Substitutions in a nanobody against a Bacillales Ig-like domain

The target is a bacterial Ig-like domain-containing protein from Bacillales, and the binder is a nanobody (VHH); both chains are numbered sequentially from the first residue shown.

Target sequence: MKKYSLAAFCFTALILLITGCQPDDSQSTKDSDIYLTEEAPAQERPNSENGVTIKTEKAQYPTSVKDITVIIQNDSNTKYTTGIHIFLEKEVEDTWYRVPMKADSFTEPALVHPPDESSSMDFNVIDLKYELTPGKYRATLNGLAAPFEVVE
Starting nanobody, the first reference: EVQLVESGGGLVQAGGSLRLSCAASGRTDSIKAIGWFRQAPGKERTFVARIIWSAGDTYYADSVKGRFTISRDNAKNTVYLQMNSLKPEDTAIYYCAAEVRVSNYFVYSYWGQGTQVTVSS

Predicted structure:
């Protein structure tokens, strides 16, 4: 074929990525996010409101992490009340999705975070329905979210 | 079971400095954080400072920011509270406490007996 095999070359490069002469065989690249089917109930979540701030202990975690600790700083002069559970959301293509849990429902006794005090809560990775995969996440508590990343 | 022993309290002039120690023993692998609290006569016990046991991140009450520093010796099960620019309002019994896991959240379940700090004007 003539010089236009260069155009077919560019064209074929796209087709080769699609046609599976190049199956993506990195074990983490089969669509690990296919289980993310429920959009988060809110796409925008602040990390701070009314003098209360949350963050994760680390900005990044390996996929082997077992617990993700959320730090709650109550800089207000009033009690801050939450349930006892942290939940995860994952961002895929600018949309936040609920990360599925093993349990269908949760009992939420009240937890009080005193004014002018720092406290901790955990998310236990063993409670996830599927393996933790790399990407952009946030740990949620009430209407707040603490962003973090999961890396290989 | 975690045991905590405070030391380093005493009498000091306003503007002075004091260093408190909190020695932890027992199941120290269960500790999420060590906190310092204080209780002045006739008042409720209030938070002073907190250090995350493994990560070393620190948190402070507004009234002590810039004056107090919490730290941990990496090789020891001991946490320190360096108190600078002391004021009469800092007079209190100082307690250290260990924050430990209860289910998926953490509670200050273990407390020392306290050490008195008195700041004279």
């Amino acid at each position: 074929m003539k010089k236009y095999s260069l155009a077919a070359f560019c064209f074929t490069a796209l087709i080769l990525l699609i046609t599976g002469c190049q199956p993506d065989d990195s074990q983490s690249t089969k669509d690990s996010d296919i289980y993310l089917t429920e959009e988060a109930p809110a796409q925008e979540r602040p990390n701070s409101e009314n003098g209360v701030t949350i963050k994760t202990e680390k900005a990044q975690y390996p996929t082997s992490v077992k617990d993700i600790t959320v730090i709650i700083q109550n800089d207000s002069n009033t009690k801050y009340t939450t349930g006892i559970h942290i939940f995860l959301e994952k961002e895929v293509e600018d949309t936040w999705y609920r990360v599925p849990m093993k349990a269908d429902s949760f009992t939420e006794p009240a937890l009080v975070h005193p004014p002018d005090e720092s406290s901790s809560m955990d998310f236990n990775v063993i409670d996830l329905k599927y393996e933790l995969t790399p990407g952009k996440y946030r740990a949620t508590l009430n209407g707040l979210a603490a962003p973090f990343e999961v890396v290989e | 079971e975690v045991q905590l022993v405070e030391s380093g309290g005493g009498l000091v002039q306003a503007g002075g400095s004091l260093r408190l120690s909190c020695a932890a023993s027992g199941r120290t692998d269960s500790i999420k954080a060590i906190g310092w609290f204080r209780q002045a006569p006739g008042k409720e016990r209030t938070f002073v400072a907190r250090i995350i046991w493994s990560a070393g991140d620190t948190y402070y009450a507004d009234s002590v920011k810039g004056r107090f520093t919490i730290s941990r010796d990496n090789a020891k099960n001991t946490v320190y509270l360096q108190m600078n620019s002391l004021k009469p309002e800092d007079t209190a019994i100082y307690y250290c406490a260990a924050e430990v896991r209860v289910s998926n959240y953490f509670v200050y379940s273990y407390w020392g007996q306290g050490t008195q700090v008195t700041v004279s004007s």

All structures, contacts and outcomes described here are computed predictions, plausible but not verified by any measurement.

The first design carries Ile52Phe + Glu99Tyr, in CDR2 and CDR3 of the nanobody. It is a far poorer predicted binder than the starting sequence, which remains the reference. In the reference, Ile52 lies at the edge of the interface, with only slight contact to Glu57, Ile71 and Ser120 of the target, while Glu99 just reaches target Ser119 and Ser120. With both substitutions the model no longer settles on a reliable placement, so there are no new contacts to compare. Both new side chains are larger and aromatic, and crowding is a possible cause, though the pair cannot be separated.

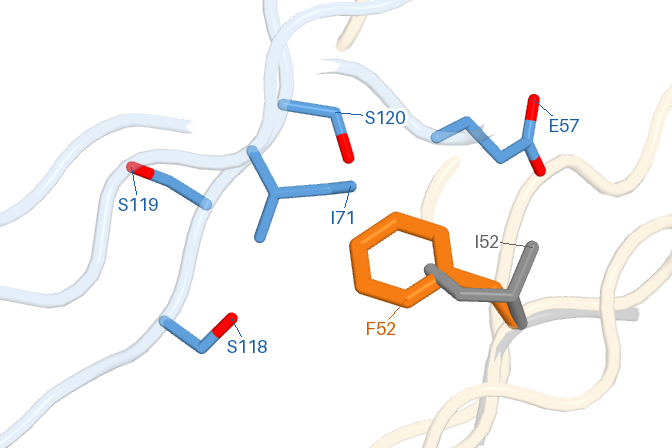
Close-up of Ile52Phe laid onto the reference pose, with the old side chain in gray, the new one in orange and target residues including Glu57, Ile71 and Ser120 in blue. In every panel, a dashed line is a polar contact in that particular model; some don't hold up in repeat predictions, and the text doesn't count them.

The next design combines Ala55Val + Tyr59Asp + Arg101Asn + Tyr105Trp. It falls far behind in the prediction, and the reference does not change. Before substitution, Ala55 has only marginal contact with target Glu57, but the other three residues do more. Tyr59 in CDR2 lies against Ile71 and Ser118 of the target. Arg101 in CDR3 forms salt bridges with target Asp67 and Asp122 and a hydrogen bond with Asn124, and Tyr105 covers Ile84 and Leu111. The altered nanobody has no dependable predicted pose. Asp59 would set a negative charge beside hydrophobic Ile71, and Asn101 lacks the positive charge that pairs with the two acids; either may contribute, but neither is isolated.

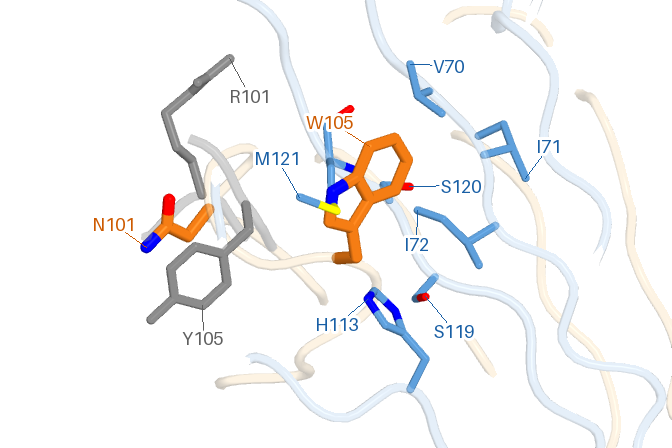
Close-up of Tyr105Trp and Arg101Asn laid onto the reference pose, with target residues including Ile71, Ser120 and Met121.

Lys32Pro + Ile52Val + Glu99Met + Phe106Tyr makes up the following design, another far poorer predicted binder, and the reference stays in place. Lys32, in CDR1, forms a salt bridge with target Glu57 and both bonds to and lies against Thr69. Phe106, in CDR3, covers Ser120, Met121 and Asp122 of the target, and its backbone pairs with that of Ser120. Ile52 and Glu99 are again the peripheral members. The model cannot place this variant with confidence. Proline restricts the backbone and may disturb the CDR1 loop, but with four substitutions made together this is only one possibility.

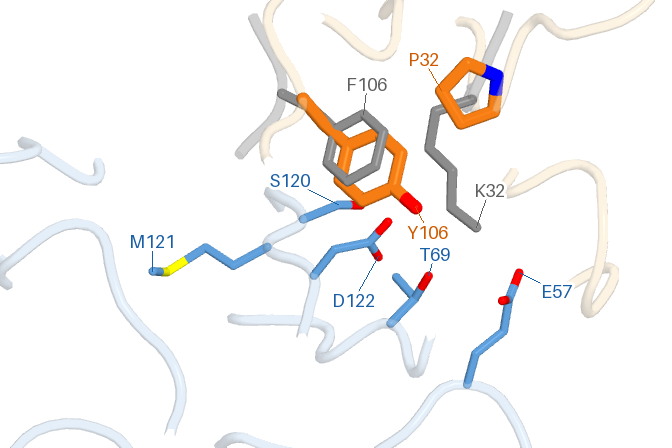
Close-up of Phe106Tyr and Lys32Pro laid onto the reference pose, with target residues including Glu57, Thr69, Ser120 and Asp122.

Asn104Gly + Phe106Tyr is confined to CDR3. The design comes out far behind in the prediction, leaving the reference as it was. The side chain of Asn104 hydrogen-bonds to the backbone of target Ile84, and its backbone pairs with that of target Asp122; Phe106 is the neighbor that covers Ser120, Met121 and Asp122. After the change, no trustworthy arrangement emerges. Glycine has no side chain to offer the target and makes the loop more flexible, which may be costly here. The contribution of Tyr106 remains open.

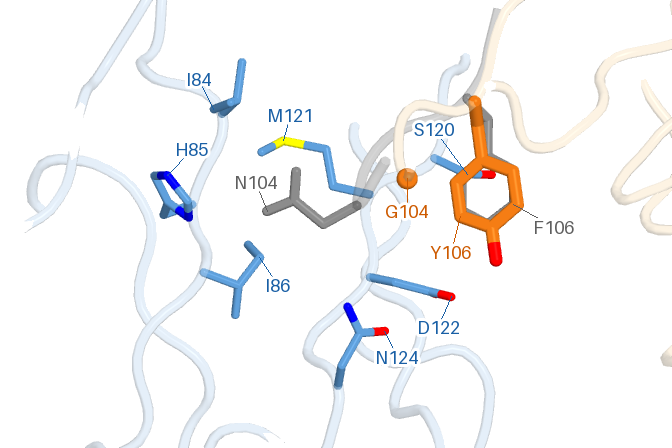
Close-up of Phe106Tyr and Asn104Gly laid onto the reference pose, with target residues including Ile84, Ser120, Met121 and Asp122.

Asp57Asn + Arg101Ala gives a far poorer predicted binder, and neither substitution is carried forward. Asp57, in CDR2, has only faint contact with target Glu57, whereas Arg101 is the residue bound to Asp67, Asp122 and Asn124. The predicted complex loses its definition in this variant. Alanine is short and uncharged, so it cannot replace arginine's attraction to the two target acids. That is the more likely source of the damage, although Asp57Asn was not tested apart from it.

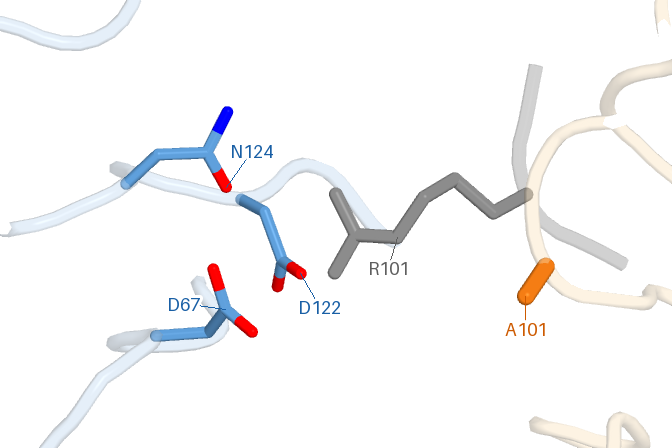
Close-up of Arg101Ala laid onto the reference pose, with target residues Asp67, Asp122 and Asn124.

Lys32Phe + Tyr59Phe is a better predicted binder than the starting sequence, and both substitutions enter the reference. Lys32 gives up its salt bridge with target Glu57 and its contacts with Thr69, and Phe32 lies against Ser120 instead. At position 59 little changes, since Phe59 covers the same Ile71 and Ser118 as Tyr59 did. A hydrophobic ring at position 32 may suit this surface better than a charged chain, but the contact list alone, which shows a salt bridge lost, does not explain the gain, and the two substitutions are not separated.

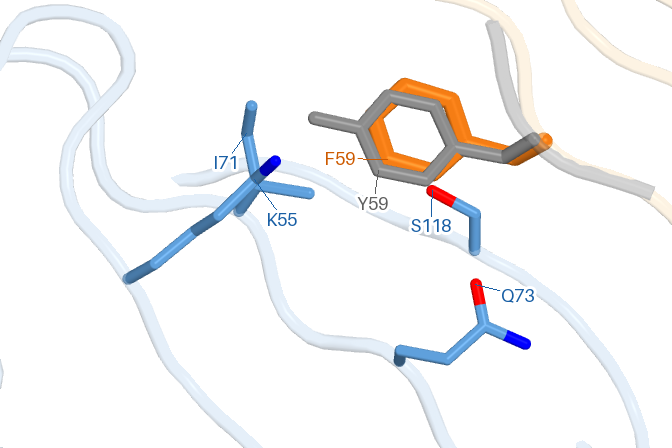
Close-up of Tyr59Phe, with target residues Lys55, Ile71, Gln73 and Ser118.

Arg50Lys + Val102Tyr + Ser103Arg + Phe106Leu is built on that new reference. It comes out ahead in the prediction, so all four substitutions are kept. Lys50, in CDR2, retains the hydrogen bonds to target Ser118 and Ser120 but no longer lies against Ser119. Residue 102 has no lasting contact with the target before or after, and Arg103 only grazes Asp122. Leu106 still covers Ser120 and Met121, reaches Thr69 in place of Asp122, and has a backbone pairing with Ser120. Elsewhere, Phe32 shifts from Ser120 to Glu57 and Ile71, and nanobody Ser54 gains a hydrogen bond to Glu57, while Arg101 loses its salt bridge with Asp67 and Asn104 its bond to the backbone of Ile84. Arg103 adds a positive charge near an acidic residue, which may help, but the mixture of gains and losses does not show which substitution matters.

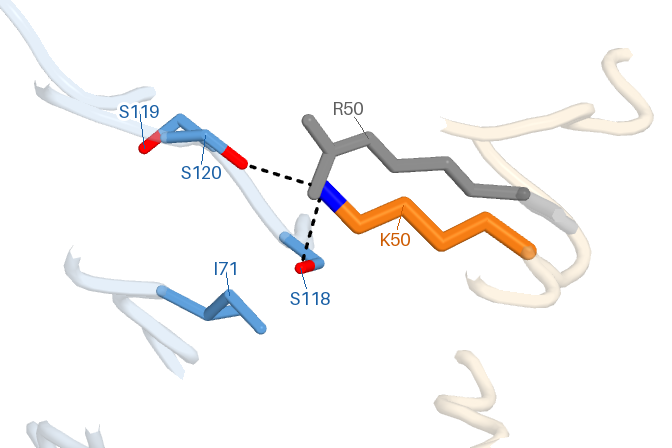
Close-up of Arg50Lys, with target residues Ile71, Ser118, Ser119 and Ser120.

Asn104Leu + Leu106Tyr, again in CDR3, is a better predicted binder than the reference, and both substitutions are carried forward. Asn104 had been lying against target Ile84; Leu104 lies against His85 in the same loop and keeps the backbone pairing with Asp122. Tyr106 keeps its backbone pairing with Ser120, covers Ser120, Met121 and Asp122, and adds a hydrogen bond to Asp122. The salt bridge between Arg101 and Asp67 also returns, and Phe32 moves back to Ser120. Tyrosine brings both an aromatic ring and a polar hydroxyl to this mixed surface, a likely advantage over leucine, though the share due to Leu104 is unknown. Tyr106 also appeared in two earlier designs that fared badly, so it was probably not sufficient to cause their failure.

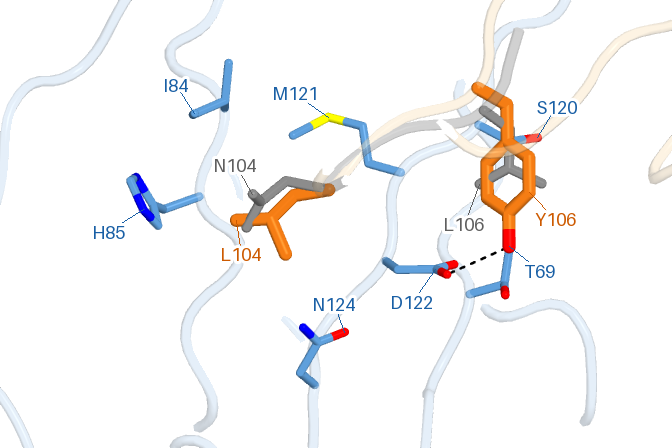
Close-up of Leu106Tyr and Asn104Leu, with target residues including His85, Ser120, Met121 and Asp122.

Arg101Tyr + Tyr105Leu falls far behind in the prediction, and the reference is retained. In that reference Arg101 again holds Asp67, Asp122 and Asn124 of the target, while Tyr105 covers Ile84, Leu111 and now Met121. The substituted loop yields no pose the model can support. Tyr101 is large but lacks the positive charge that answers the acidic pair, which is a reasonable explanation, although Leu105 changes a second contact at the same time.

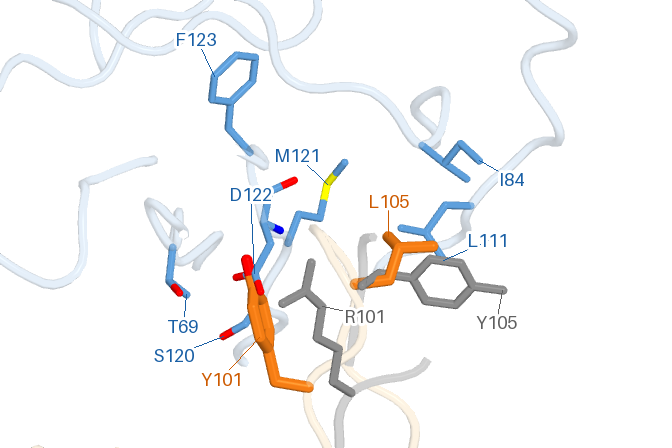
Close-up of Tyr105Leu and Arg101Tyr laid onto the reference pose, with target residues including Ile84, Leu111, Met121 and Asp122.

Asp57Trp + Tyr105Gln also gives a far poorer predicted binder and is set aside. Asp57 now forms a salt bridge with target Lys55, and Tyr105 lies over Ile84, Leu111 and Met121. Neither contact can be followed into the variant, whose binding mode is left uncertain. Tryptophan cannot pair with the lysine's charge, and glutamine places a polar group among hydrophobic residues; both effects could weaken the complex.

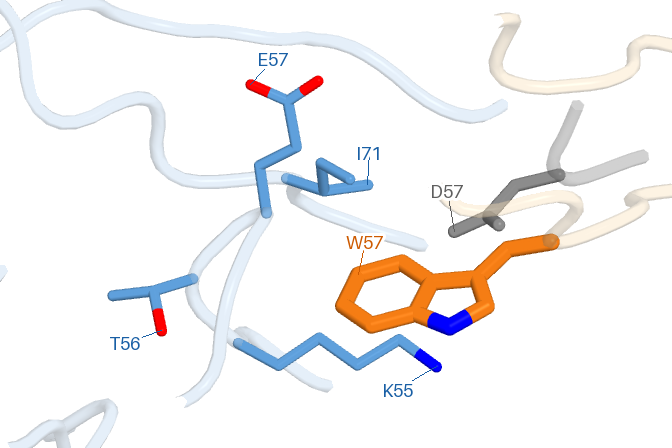
Close-up of Asp57Trp, with target residues Lys55, Thr56, Glu57 and Ile71.

Phe32Lys + Lys50Arg + Phe59Tyr + Leu104Gly comes out far behind in the prediction, and the reference stands. Here the contacts of the variant are resolved. Lys32 recovers the salt bridge with target Glu57 and the bond to Thr69, Arg50 bonds to Ser118 and Ser120, and Tyr59 touches Lys55 as well as Ile71 and Ser118. Gly104 keeps the backbone pairing with Asp122 but loses the contact with His85. The missing leucine side chain may matter, yet the contacts as a whole do not account for so large a drop. More polar contacts do not guarantee a better prediction.

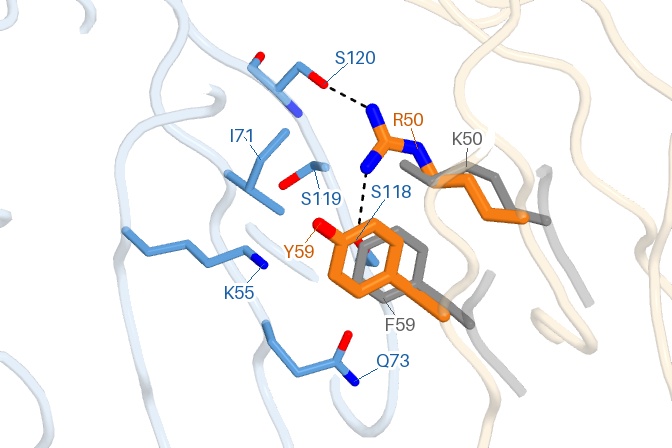
Close-up of Lys50Arg and Phe59Tyr, with target residues including Lys55, Ile71, Ser118 and Ser120.

Ile52Tyr + Asp57Tyr + Phe59Leu + Tyr105Leu is a far poorer predicted binder, and the reference is unaltered. Three of these positions are in CDR2: Ile52 lies against target Ile71, Asp57 pairs with Lys55, and Phe59 covers Ile71 and Ser118. In CDR3, Tyr105 covers Ile84, Leu111 and Met121. The model finds no convincing way to dock the variant. Leucine is hydrophobic but lacks an aromatic ring, so its introduction at 59 and 105 may reduce the covered surface; the loss of charge at 57 is an equally open explanation.

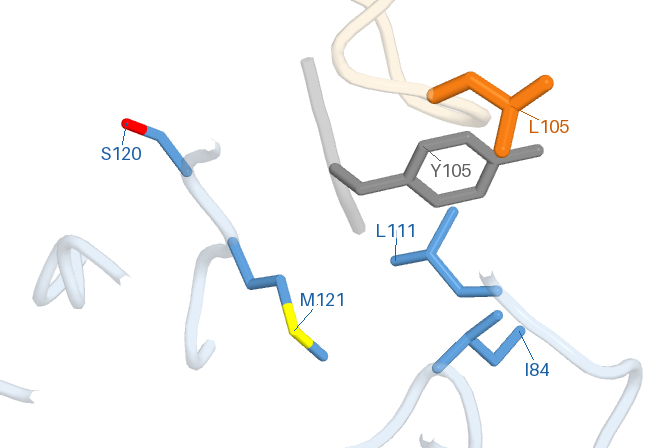
Close-up of Tyr105Leu laid onto the reference pose, with target residues Ile84, Leu111, Ser120 and Met121.

Phe59Met + Arg101Leu comes out far behind in the prediction, so neither substitution is adopted. Phe59 had covered Ile71 and Ser118 of the target, and Arg101 had bonded to Asp67, Asp122 and Asn124. The interface cannot be modelled reliably afterward. Leu101 would leave a hydrophobic side chain facing two acids, a probable penalty, while the effect of Met59 is not isolated.

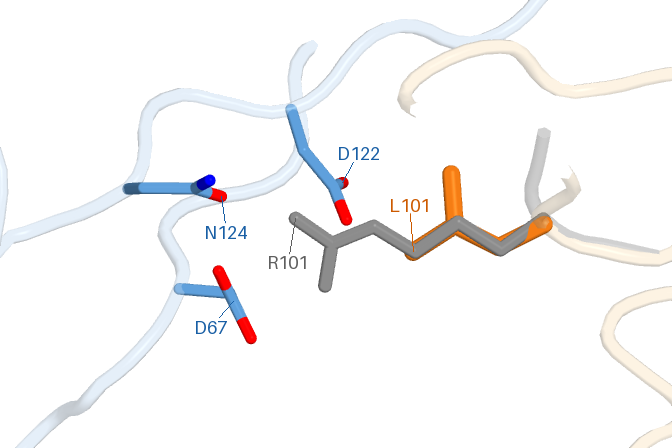
Close-up of Arg101Leu laid onto the reference pose, with target residues Asp67, Asp122 and Asn124.

Lys50Thr + Phe59Asp + Tyr106Leu + Tyr108Lys yields a far poorer predicted binder, and the reference holds. Lys50 bonds to the side chain and backbone of target Ser118, Phe59 covers Ile71 and Ser118, and Tyr106 covers Ser120, Met121 and Asp122 while bonding to Asp122. Tyr108 makes only light contact with target Glu117. None of this survives as a confident prediction. Asp59 again brings a charge to hydrophobic Ile71, which may be harmful, but the other three substitutions could also contribute.

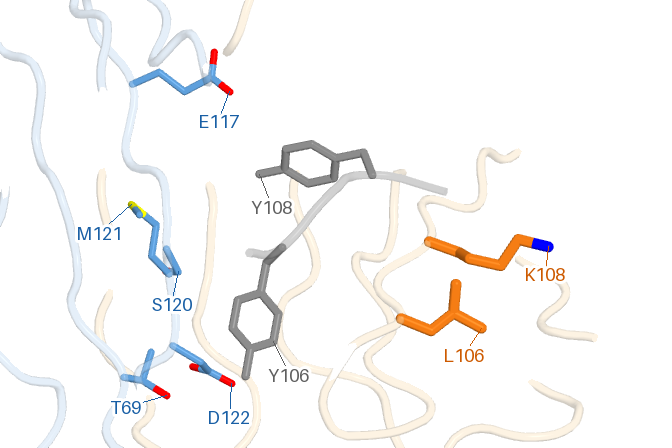
Close-up of Tyr106Leu and Tyr108Lys laid onto the reference pose, with target residues including Glu117, Ser120, Met121 and Asp122.

Ile52Ser + Tyr106Asp is likewise far behind in the prediction and is not carried forward. Ile52 lies against target Ile71, and Tyr106 has its contacts with Ser120, Met121 and Asp122. The variant has no clearly defined complex. Asp106 would place a negative charge near target Asp122, where repulsion is likely, and Ser52 gives up hydrophobic surface; the two effects cannot be divided.

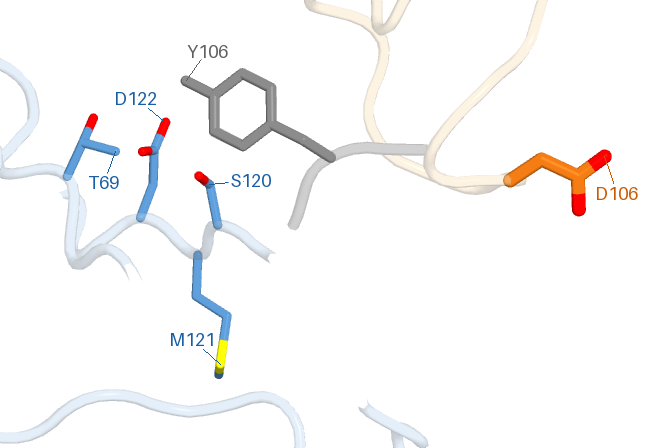
Close-up of Tyr106Asp laid onto the reference pose, with target residues Thr69, Ser120, Met121 and Asp122.

The best design is therefore the reference set by Asn104Leu + Leu106Tyr. It is a far better predicted binder than the starting nanobody, from which it differs by Lys32Phe, Arg50Lys, Tyr59Phe, Val102Tyr, Ser103Arg, Asn104Leu and Phe106Tyr.

Final nanobody: EVQLVESGGGLVQAGGSLRLSCAASGRTDSIFAIGWFRQAPGKERTFVAKIIWSAGDTFYADSVKGRFTISRDNAKNTVYLQMNSLKPEDTAIYYCAAEVRYRLYYVYSYWGQGTQVTVSS

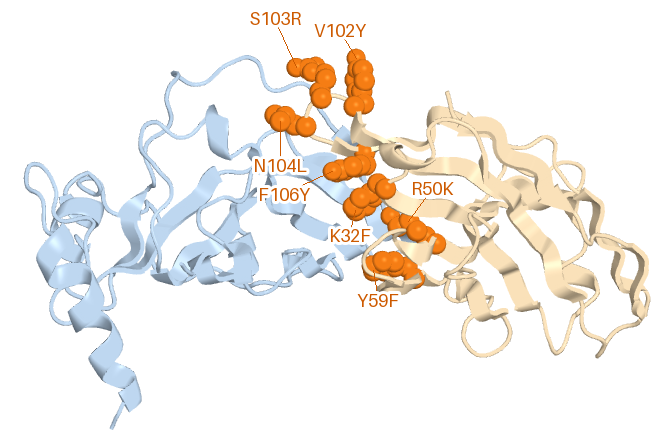
The whole final complex, with the target in pale blue, the nanobody in pale orange and the side chains that differ from the start as orange spheres.

Every design here changes at least two residues, so the lessons are tendencies that the predictions favor, not proven effects of single residues. The firmest concerns nanobody position 101, which appears to need arginine opposite target Asp67 and Asp122: Asn, Ala, Tyr and Leu all occur only in designs that fall far behind. Position 105 favors tyrosine over Ile84, Leu111 and Met121, since Trp, Leu and Gln appear only in failures. Position 106 is more tolerant. Phe, Leu and Tyr each occur in a reference, with Tyr in the best one, but an acid beside Asp122 is best avoided. Position 104 favors leucine near His85, accepts asparagine, and does poorly in both designs with glycine.

In CDR2, position 59 calls for an aromatic ring against Ile71 and Ser118; Phe is in the best design, Tyr is workable, and Asp, Leu and Met are found only in poor ones. Position 50 suits a long, positively charged chain that can bond to Ser118, either Lys or Arg. Ile52 and Asp57 are best left alone, the first beside Ile71 and the second paired with Lys55, as every replacement tried belongs to a design that fares far worse. In CDR1, phenylalanine at position 32 is favored over lysine despite the lost salt bridge with Glu57, though never tested alone. The predictions thus favor a binder with aromatic cover for the hydrophobic patches, positive charge for the acidic pair, and no new negative charge at positions 59 or 106.